Researcher: The target is a JAB domain-containing protein from Bacteroidota: MITYKNGTNNIKIFLAENLLSEVRKFCIEKDYLETGGILVGMYDPDLQSAIITKVIGPPSDSKHGRTTFVRGTKGVKKTLDILWKEGQYYIGEWHYHPKALPIASSQDIKQMKKISKSILYRCPEPVMLIVGQDNEEFIETFYVSINGSDLIEFIRA

The starting binder is a nanobody: EVQLVESGGGVVQPGRSLRLSCAASGFTISDYFMHWVRQAPGKGLEWIGNINNVGNPHYNPSLKSLVTISRDDSTNTLYLQMNSLRAEDTAIYYCARSPPNSFRGFTIDGFDSWGKGTLVTVSS

Where do they meet?

Modeller: The structures and outcomes here are all computed, not measured. Numbering runs sequentially along each chain, without an antibody scheme. The binder's CDR1 and CDR2 loops sit around target W84, K85 and Y89. Its CDR3 reaches across target Y43, P45 and the loop from R122 to E125, meeting aromatic rings, prolines and charges of both signs.

Researcher: Binder P99, in CDR3, rests against target P124. Does P99H undermine what the starting design does well?

Modeller: No, it is predicted to keep pace. Histidine touches the same proline and finds no new partner. The starting design remains the parent, the best so far, on which the next step builds.

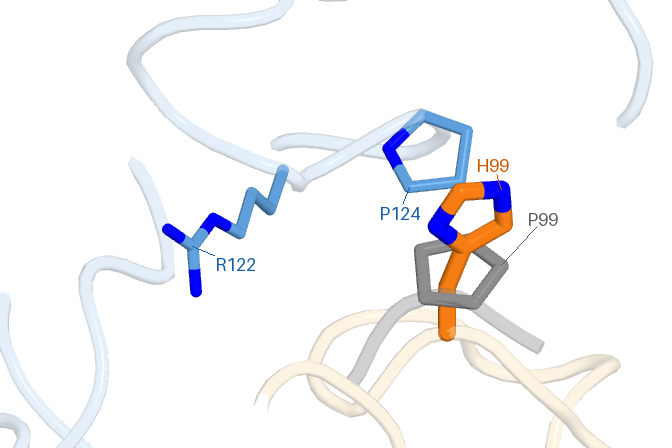
P99H beside target R122 and P124, with the old side chain gray, the new one orange and target residues blue. Dashes in these pictures mark polar contacts in a single prediction; some don't hold up in repeat predictions, and the text doesn't count them.

Researcher: Would P99W, at that same contact with target P124, hold the target more firmly?

Modeller: Yes, more firmly in the prediction, and it becomes the parent. Tryptophan keeps target P124 and adds R122, probably because its larger ring system spans more of that loop than proline or histidine can.

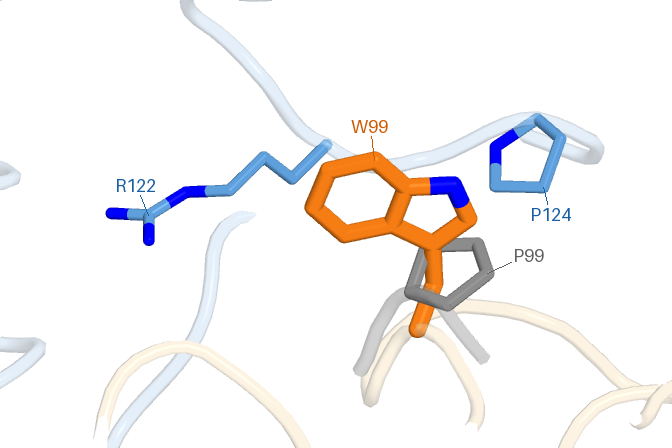
P99W beside target R122 and P124.

Researcher: Binder D31 grazes target W84 and R122, binder N53 hydrogen-bonds to target Y89 and the W84 backbone, and binder F106 lies against target P45. How do D31K, N53Y and F106I together affect recognition?

Modeller: Predicted recognition suffers badly, and the binder cannot be placed reliably. Tyrosine may be too bulky to reproduce asparagine's hydrogen bonds, though any of the mutations could be responsible.

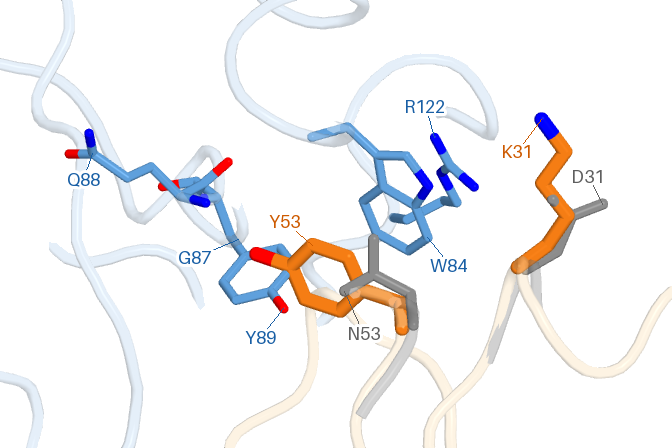
N53Y and D31K laid onto the parent's pose, near target W84, Y89 and R122.

Researcher: Binder V54, in CDR2, touches target K85 and G87. Is binding diminished in the V54K variant?

Modeller: Yes, predicted binding is diminished. There is no dependable pose to inspect, but a lysine placed beside target K85 would plausibly be repelled by the like charge.

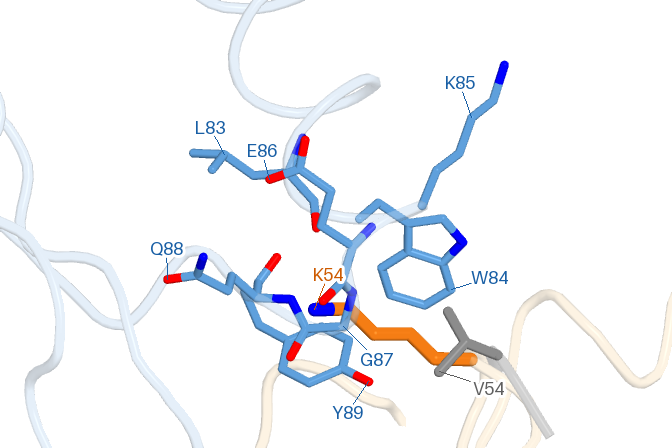
V54K laid onto the parent's pose, near target K85, E86 and G87.

Researcher: Besides that valine, take binder N101, which meets target Y43, Y89 and C123 and hydrogen-bonds to the Y90 backbone, and binder T107, which has no lasting contact. Do V54W, N101M and T107L undermine the parent?

Modeller: Yes, severely, according to the prediction. The pose is uncertain, so contacts cannot explain the loss. All three side chains grow, making crowding one possibility.

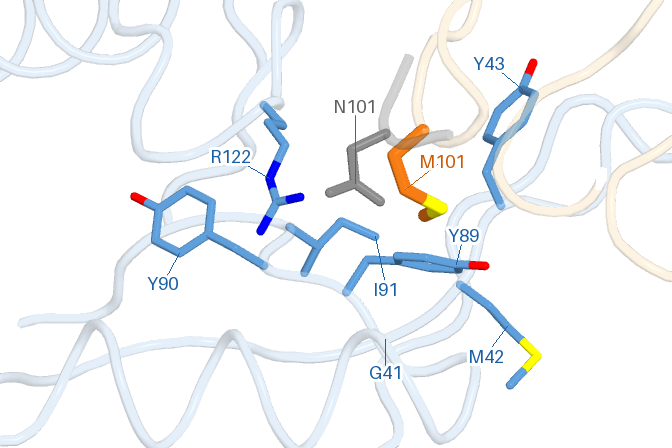
N101M among target Y43, Y89, Y90 and I91.

Researcher: I'm curious whether Y32F, N101L and F106R give a firmer hold. Binder Y32 only brushes target W84, while binder N101 and F106 have the contacts already described.

Modeller: No, the modelled hold is about as firm, so the parent stays. Binder F32 still brushes target W84. The leucine gives up the hydrogen bond and nestles against target M42, Y43, I91 and C123, while the arginine keeps target P45 and forms a salt bridge with D46. Gains and losses may cancel.

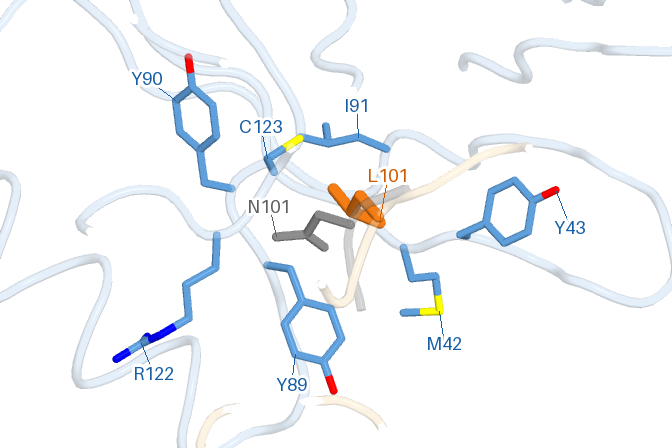
N101L among target M42, Y43, I91 and C123.

Researcher: Binder F33 touches target Y89, and binder W99 covers target R122 and P124. Binder R104 forms a salt bridge with target E125 and a hydrogen bond with N147. What do F33M, W99E and R104Q do to recognition?

Modeller: Predicted recognition looks essentially the same, and the parent is kept. The methionine loses steady contact, and the glutamine holds target E125 only through a backbone hydrogen bond. Binder E99, however, makes a salt bridge with target R122, which may compensate.

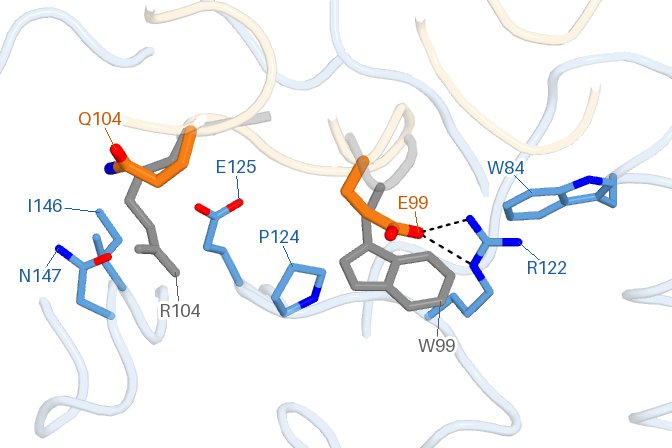
W99E and R104Q near target R122, P124, E125 and N147.

Researcher: Is binding diminished with D31E, W99H and R104F? These replace the light touch on target W84 and R122, the ring against R122 and P124, and the links to E125 and N147.

Modeller: Yes, it is predicted to weaken. The glutamate gains a salt bridge with target R122, but histidine reaches only P124, and phenylalanine lies against target I11, E125 and I146 with no charge to offer. The losses at binder positions 99 and 104 may outweigh the new bridge.

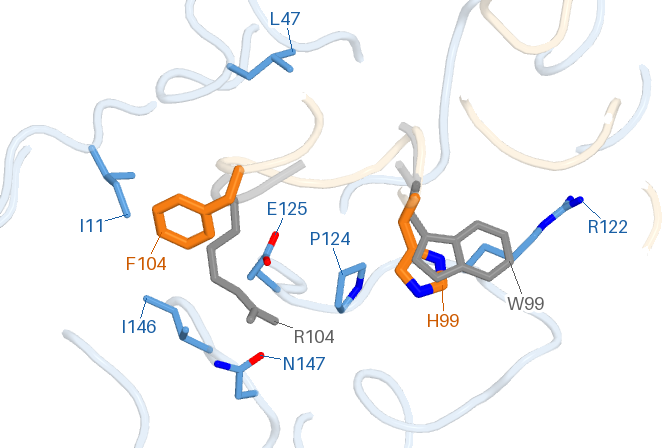
R104F and W99H near target I11, P124, E125 and I146.

Researcher: Binder N53 hydrogen-bonds to target W84 and Y89, binder V54 touches target K85 and G87, and binder S102 hydrogen-bonds to target E125. Do N53V, V54A and S102M undermine that arrangement?

Modeller: Yes, the prediction is poorer, with no trustworthy pose. Removing two polar side chains probably costs their hydrogen bonds, although the mutations cannot be judged separately.

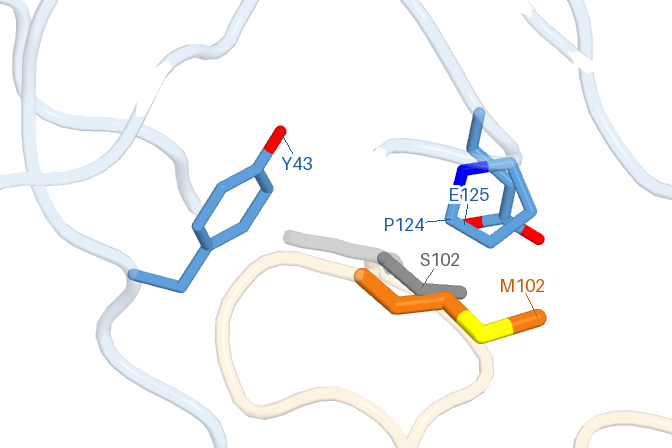
S102M near target Y43, P124 and E125.

Researcher: Binder F103 sits in a largely hydrophobic patch that includes target I11, Y43, V127 and V144. Binder G105 has no steady partner, and W99 still covers target R122 and P124. Would W99E, F103Y and G105P bind more firmly?

Modeller: Yes, more firmly as modelled, and all three enter the parent. The glutamate pairs with target R122. The tyrosine covers less of the patch but keeps target I11, Y43 and E125. The proline reaches target P45 and may also stiffen CDR3, though its share of the gain is not isolated.

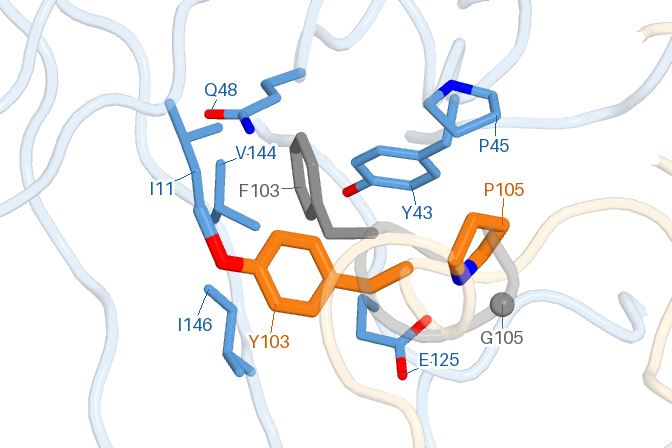
F103Y and G105P near target I11, Y43, P45 and E125.

Researcher: Binder F33, in CDR1, leans on target Y89. Could you help me understand the effect of F33V on recognition?

Modeller: Predicted recognition suffers greatly, and no clear pose emerges. Methionine was tolerated here alongside other mutations, so a ring may not be essential. Valine may simply be too short, or too branched near the backbone.

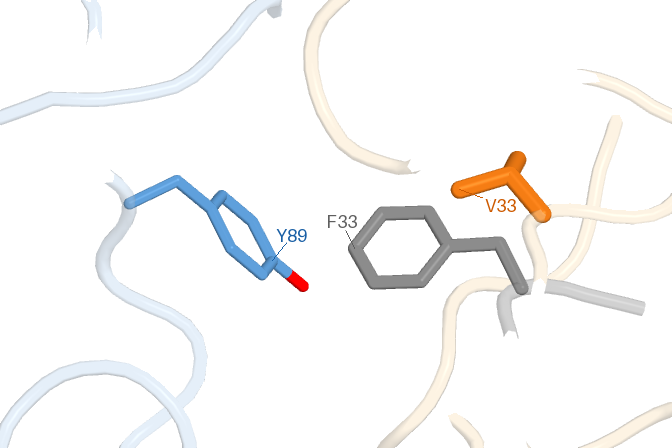
F33V beside target Y89.

Researcher: Binder E99 pairs with target R122, binder N101 now hydrogen-bonds to the backbone of target G41, Y43 and Y90, and binder Y103 touches target I11, Y43 and E125. Is binding diminished with E99P, N101G and Y103F?

Modeller: Yes, predicted binding falls sharply. Phenylalanine regains the wider hydrophobic patch, proline touches target R122 and P124, and glycine makes a backbone hydrogen bond with R122. These apparently cannot replace the salt bridge and asparagine's bonds, and glycine may also loosen the loop.

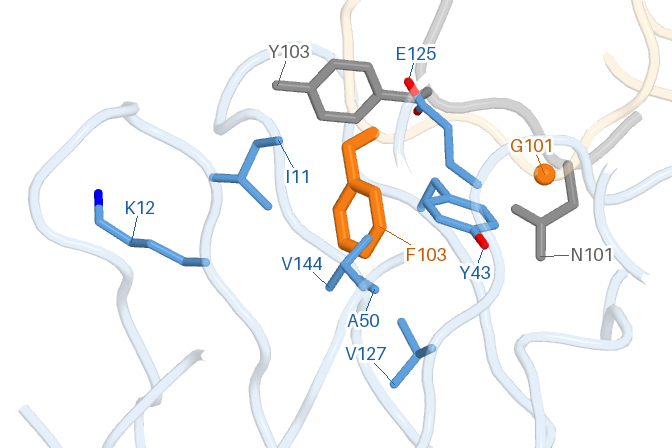
Y103F and N101G near target I11, Y43, E125 and V144.

Researcher: Binder N52 and Y59 skim target Y89 and D46, respectively, while binder F106 rests on target P45 and Q48. Do N52L, Y59E and F106I undermine the parent?

Modeller: Yes, heavily in the prediction, leaving the pose unresolved. Glutamate near target D46 could be repelled, and isoleucine may fit less well than a flat ring, but both explanations are conjecture.

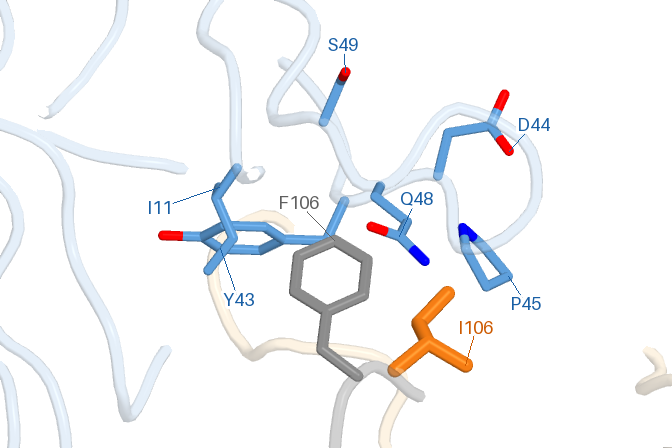
F106I laid onto the parent's pose, near target Y43, P45 and Q48.

Researcher: Binder N53 both touches and hydrogen-bonds to target W84 and Y89. Does N53H alone leave the target more firmly bound?

Modeller: No, it is predicted to be bound far less firmly, with no reliable placement. Since variants carrying tyrosine or valine here also lost ground, the position probably needs asparagine's compact amide, which can donate and accept hydrogen bonds.

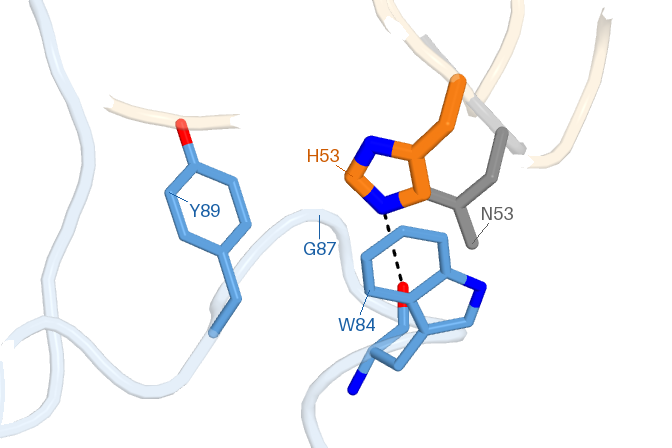
N53H near target W84, G87 and Y89.

Researcher: Binder S30 hardly reaches target W84, binder E99 has its salt bridge with target R122, and binder D109 makes no stable contact. How do S30Y, E99W and D109G affect recognition?

Modeller: Predicted recognition improves greatly, making this the parent. Binder Y30 lies against target W84 and forms a backbone hydrogen bond with it. The tryptophan now spreads over target K117, S118, I119, R122, C123 and P124, while the glycine still has no steady partner. The two aromatics may seat CDR1 and CDR3 together.

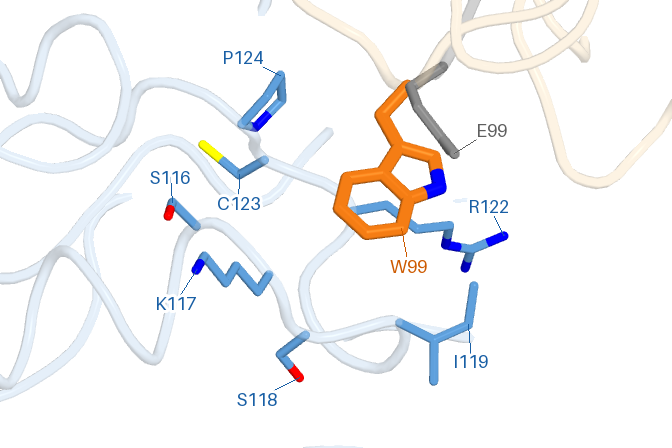
E99W among target K117, S118, I119, R122 and P124.

Researcher: Binder D31 now has a backbone hydrogen bond to target R122. Binder P100 sits among target Y43, W84, Y89 and R122, and binder P105 meets target P45. Is binding diminished with D31I, P100F and P105Y?

Modeller: Yes, modelled binding is much diminished. Isoleucine merely grazes target W84, phenylalanine contacts target R122 and P124, and tyrosine finds no steady partner. Binder Y30 also loses target W84. Perhaps phenylalanine cannot fit where proline sat among the rings, and displaces its neighbours.

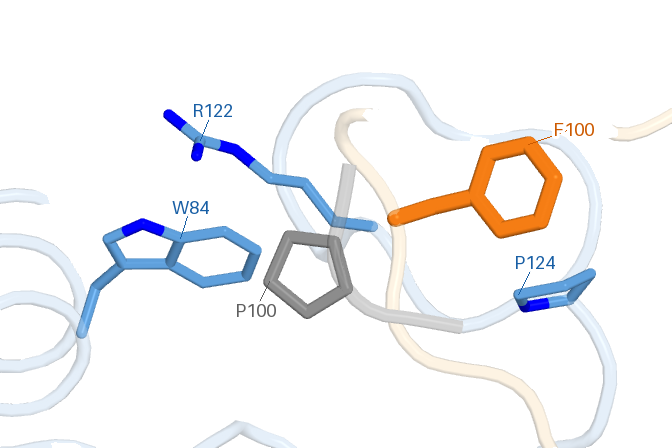
P100F near target W84, R122 and P124, with the parent laid onto the variant's pose.

Researcher: Binder Y30 rests against target W84 and has a backbone hydrogen bond to it. Does reverting it with Y30S undermine the parent?

Modeller: Yes, the predicted loss is large, which isolates tyrosine's importance in this design. Serine scarcely touches target W84, binder W99 loses target K117 and S118, and binder N52 loses its hydrogen bond to target Y89. The tyrosine seems to support the pose beyond its own contacts.

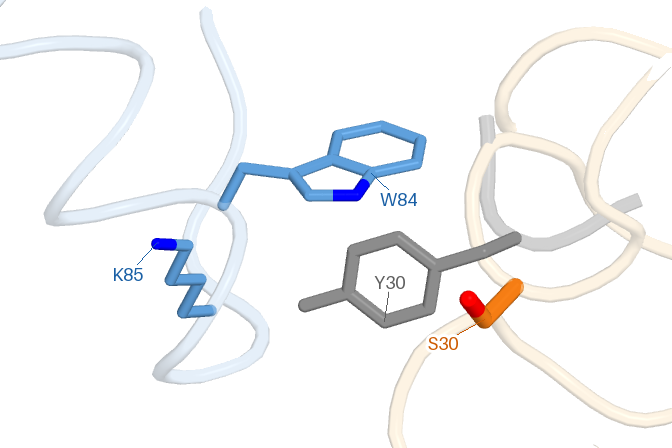
Y30S beside target W84 and K85.

Researcher: Given binder D31's backbone hydrogen bond to target R122, I'm curious whether D31E tightens the hold.

Modeller: No, the predicted hold is far looser. Glutamate only brushes target W84 and R122, binder Y30 loses target W84, and binder N52 loses its bond to target Y89. The charge is unchanged, so the extra length probably disturbs how CDR1 sits.

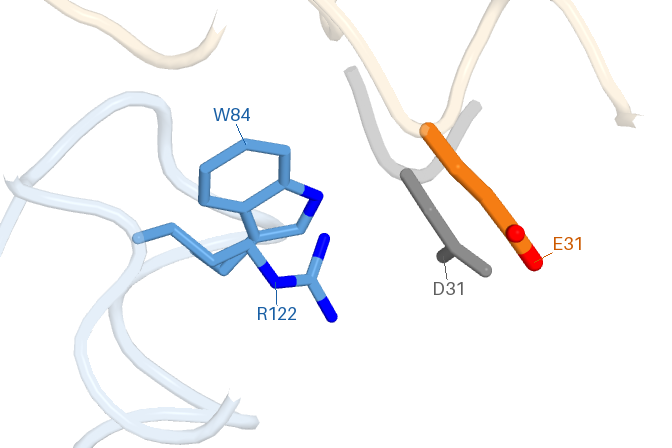
D31E near target W84 and R122.

Researcher: Which design comes out best overall?

Modeller: The one carrying S30Y, P99W, F103Y, G105P and D109G. It is predicted to bind far better than the start, and its interface is modelled with confidence: EVQLVESGGGVVQPGRSLRLSCAASGFTIYDYFMHWVRQAPGKGLEWIGNINNVGNPHYNPSLKSLVTISRDDSTNTLYLQMNSLRAEDTAIYYCARSWPNSYRPFTIGGFDSWGKGTLVTVSS

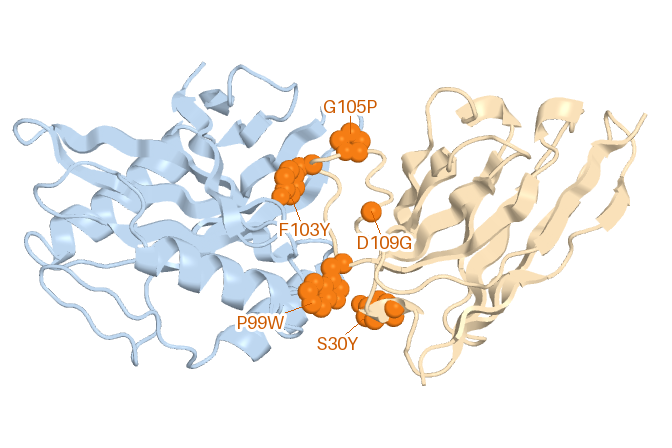
The final complex, with the target pale blue, the binder pale orange and side chains that differ from the start as orange spheres.

Researcher: So what does this target want from a binder?

Modeller: The predictions favor large aromatics at binder positions 30 and 99: tyrosine against target W84, and tryptophan across the target's K117 to P124 stretch. Single mutations support both. They also favor keeping binder D31 by target R122, binder F33 on target Y89, and binder N53 bonded to target W84 and Y89.

Less directly, they favor compact prolines at binder positions 100 and 105, against the target's aromatic cluster and P45 respectively, with binder Y103 and R104 offering a hydrogen bond and a positive charge to target E125.

On the binder, they argue against lysine at 54, valine at 33, replacing asparagine at 53, and even the small lengthening of aspartate to glutamate at 31.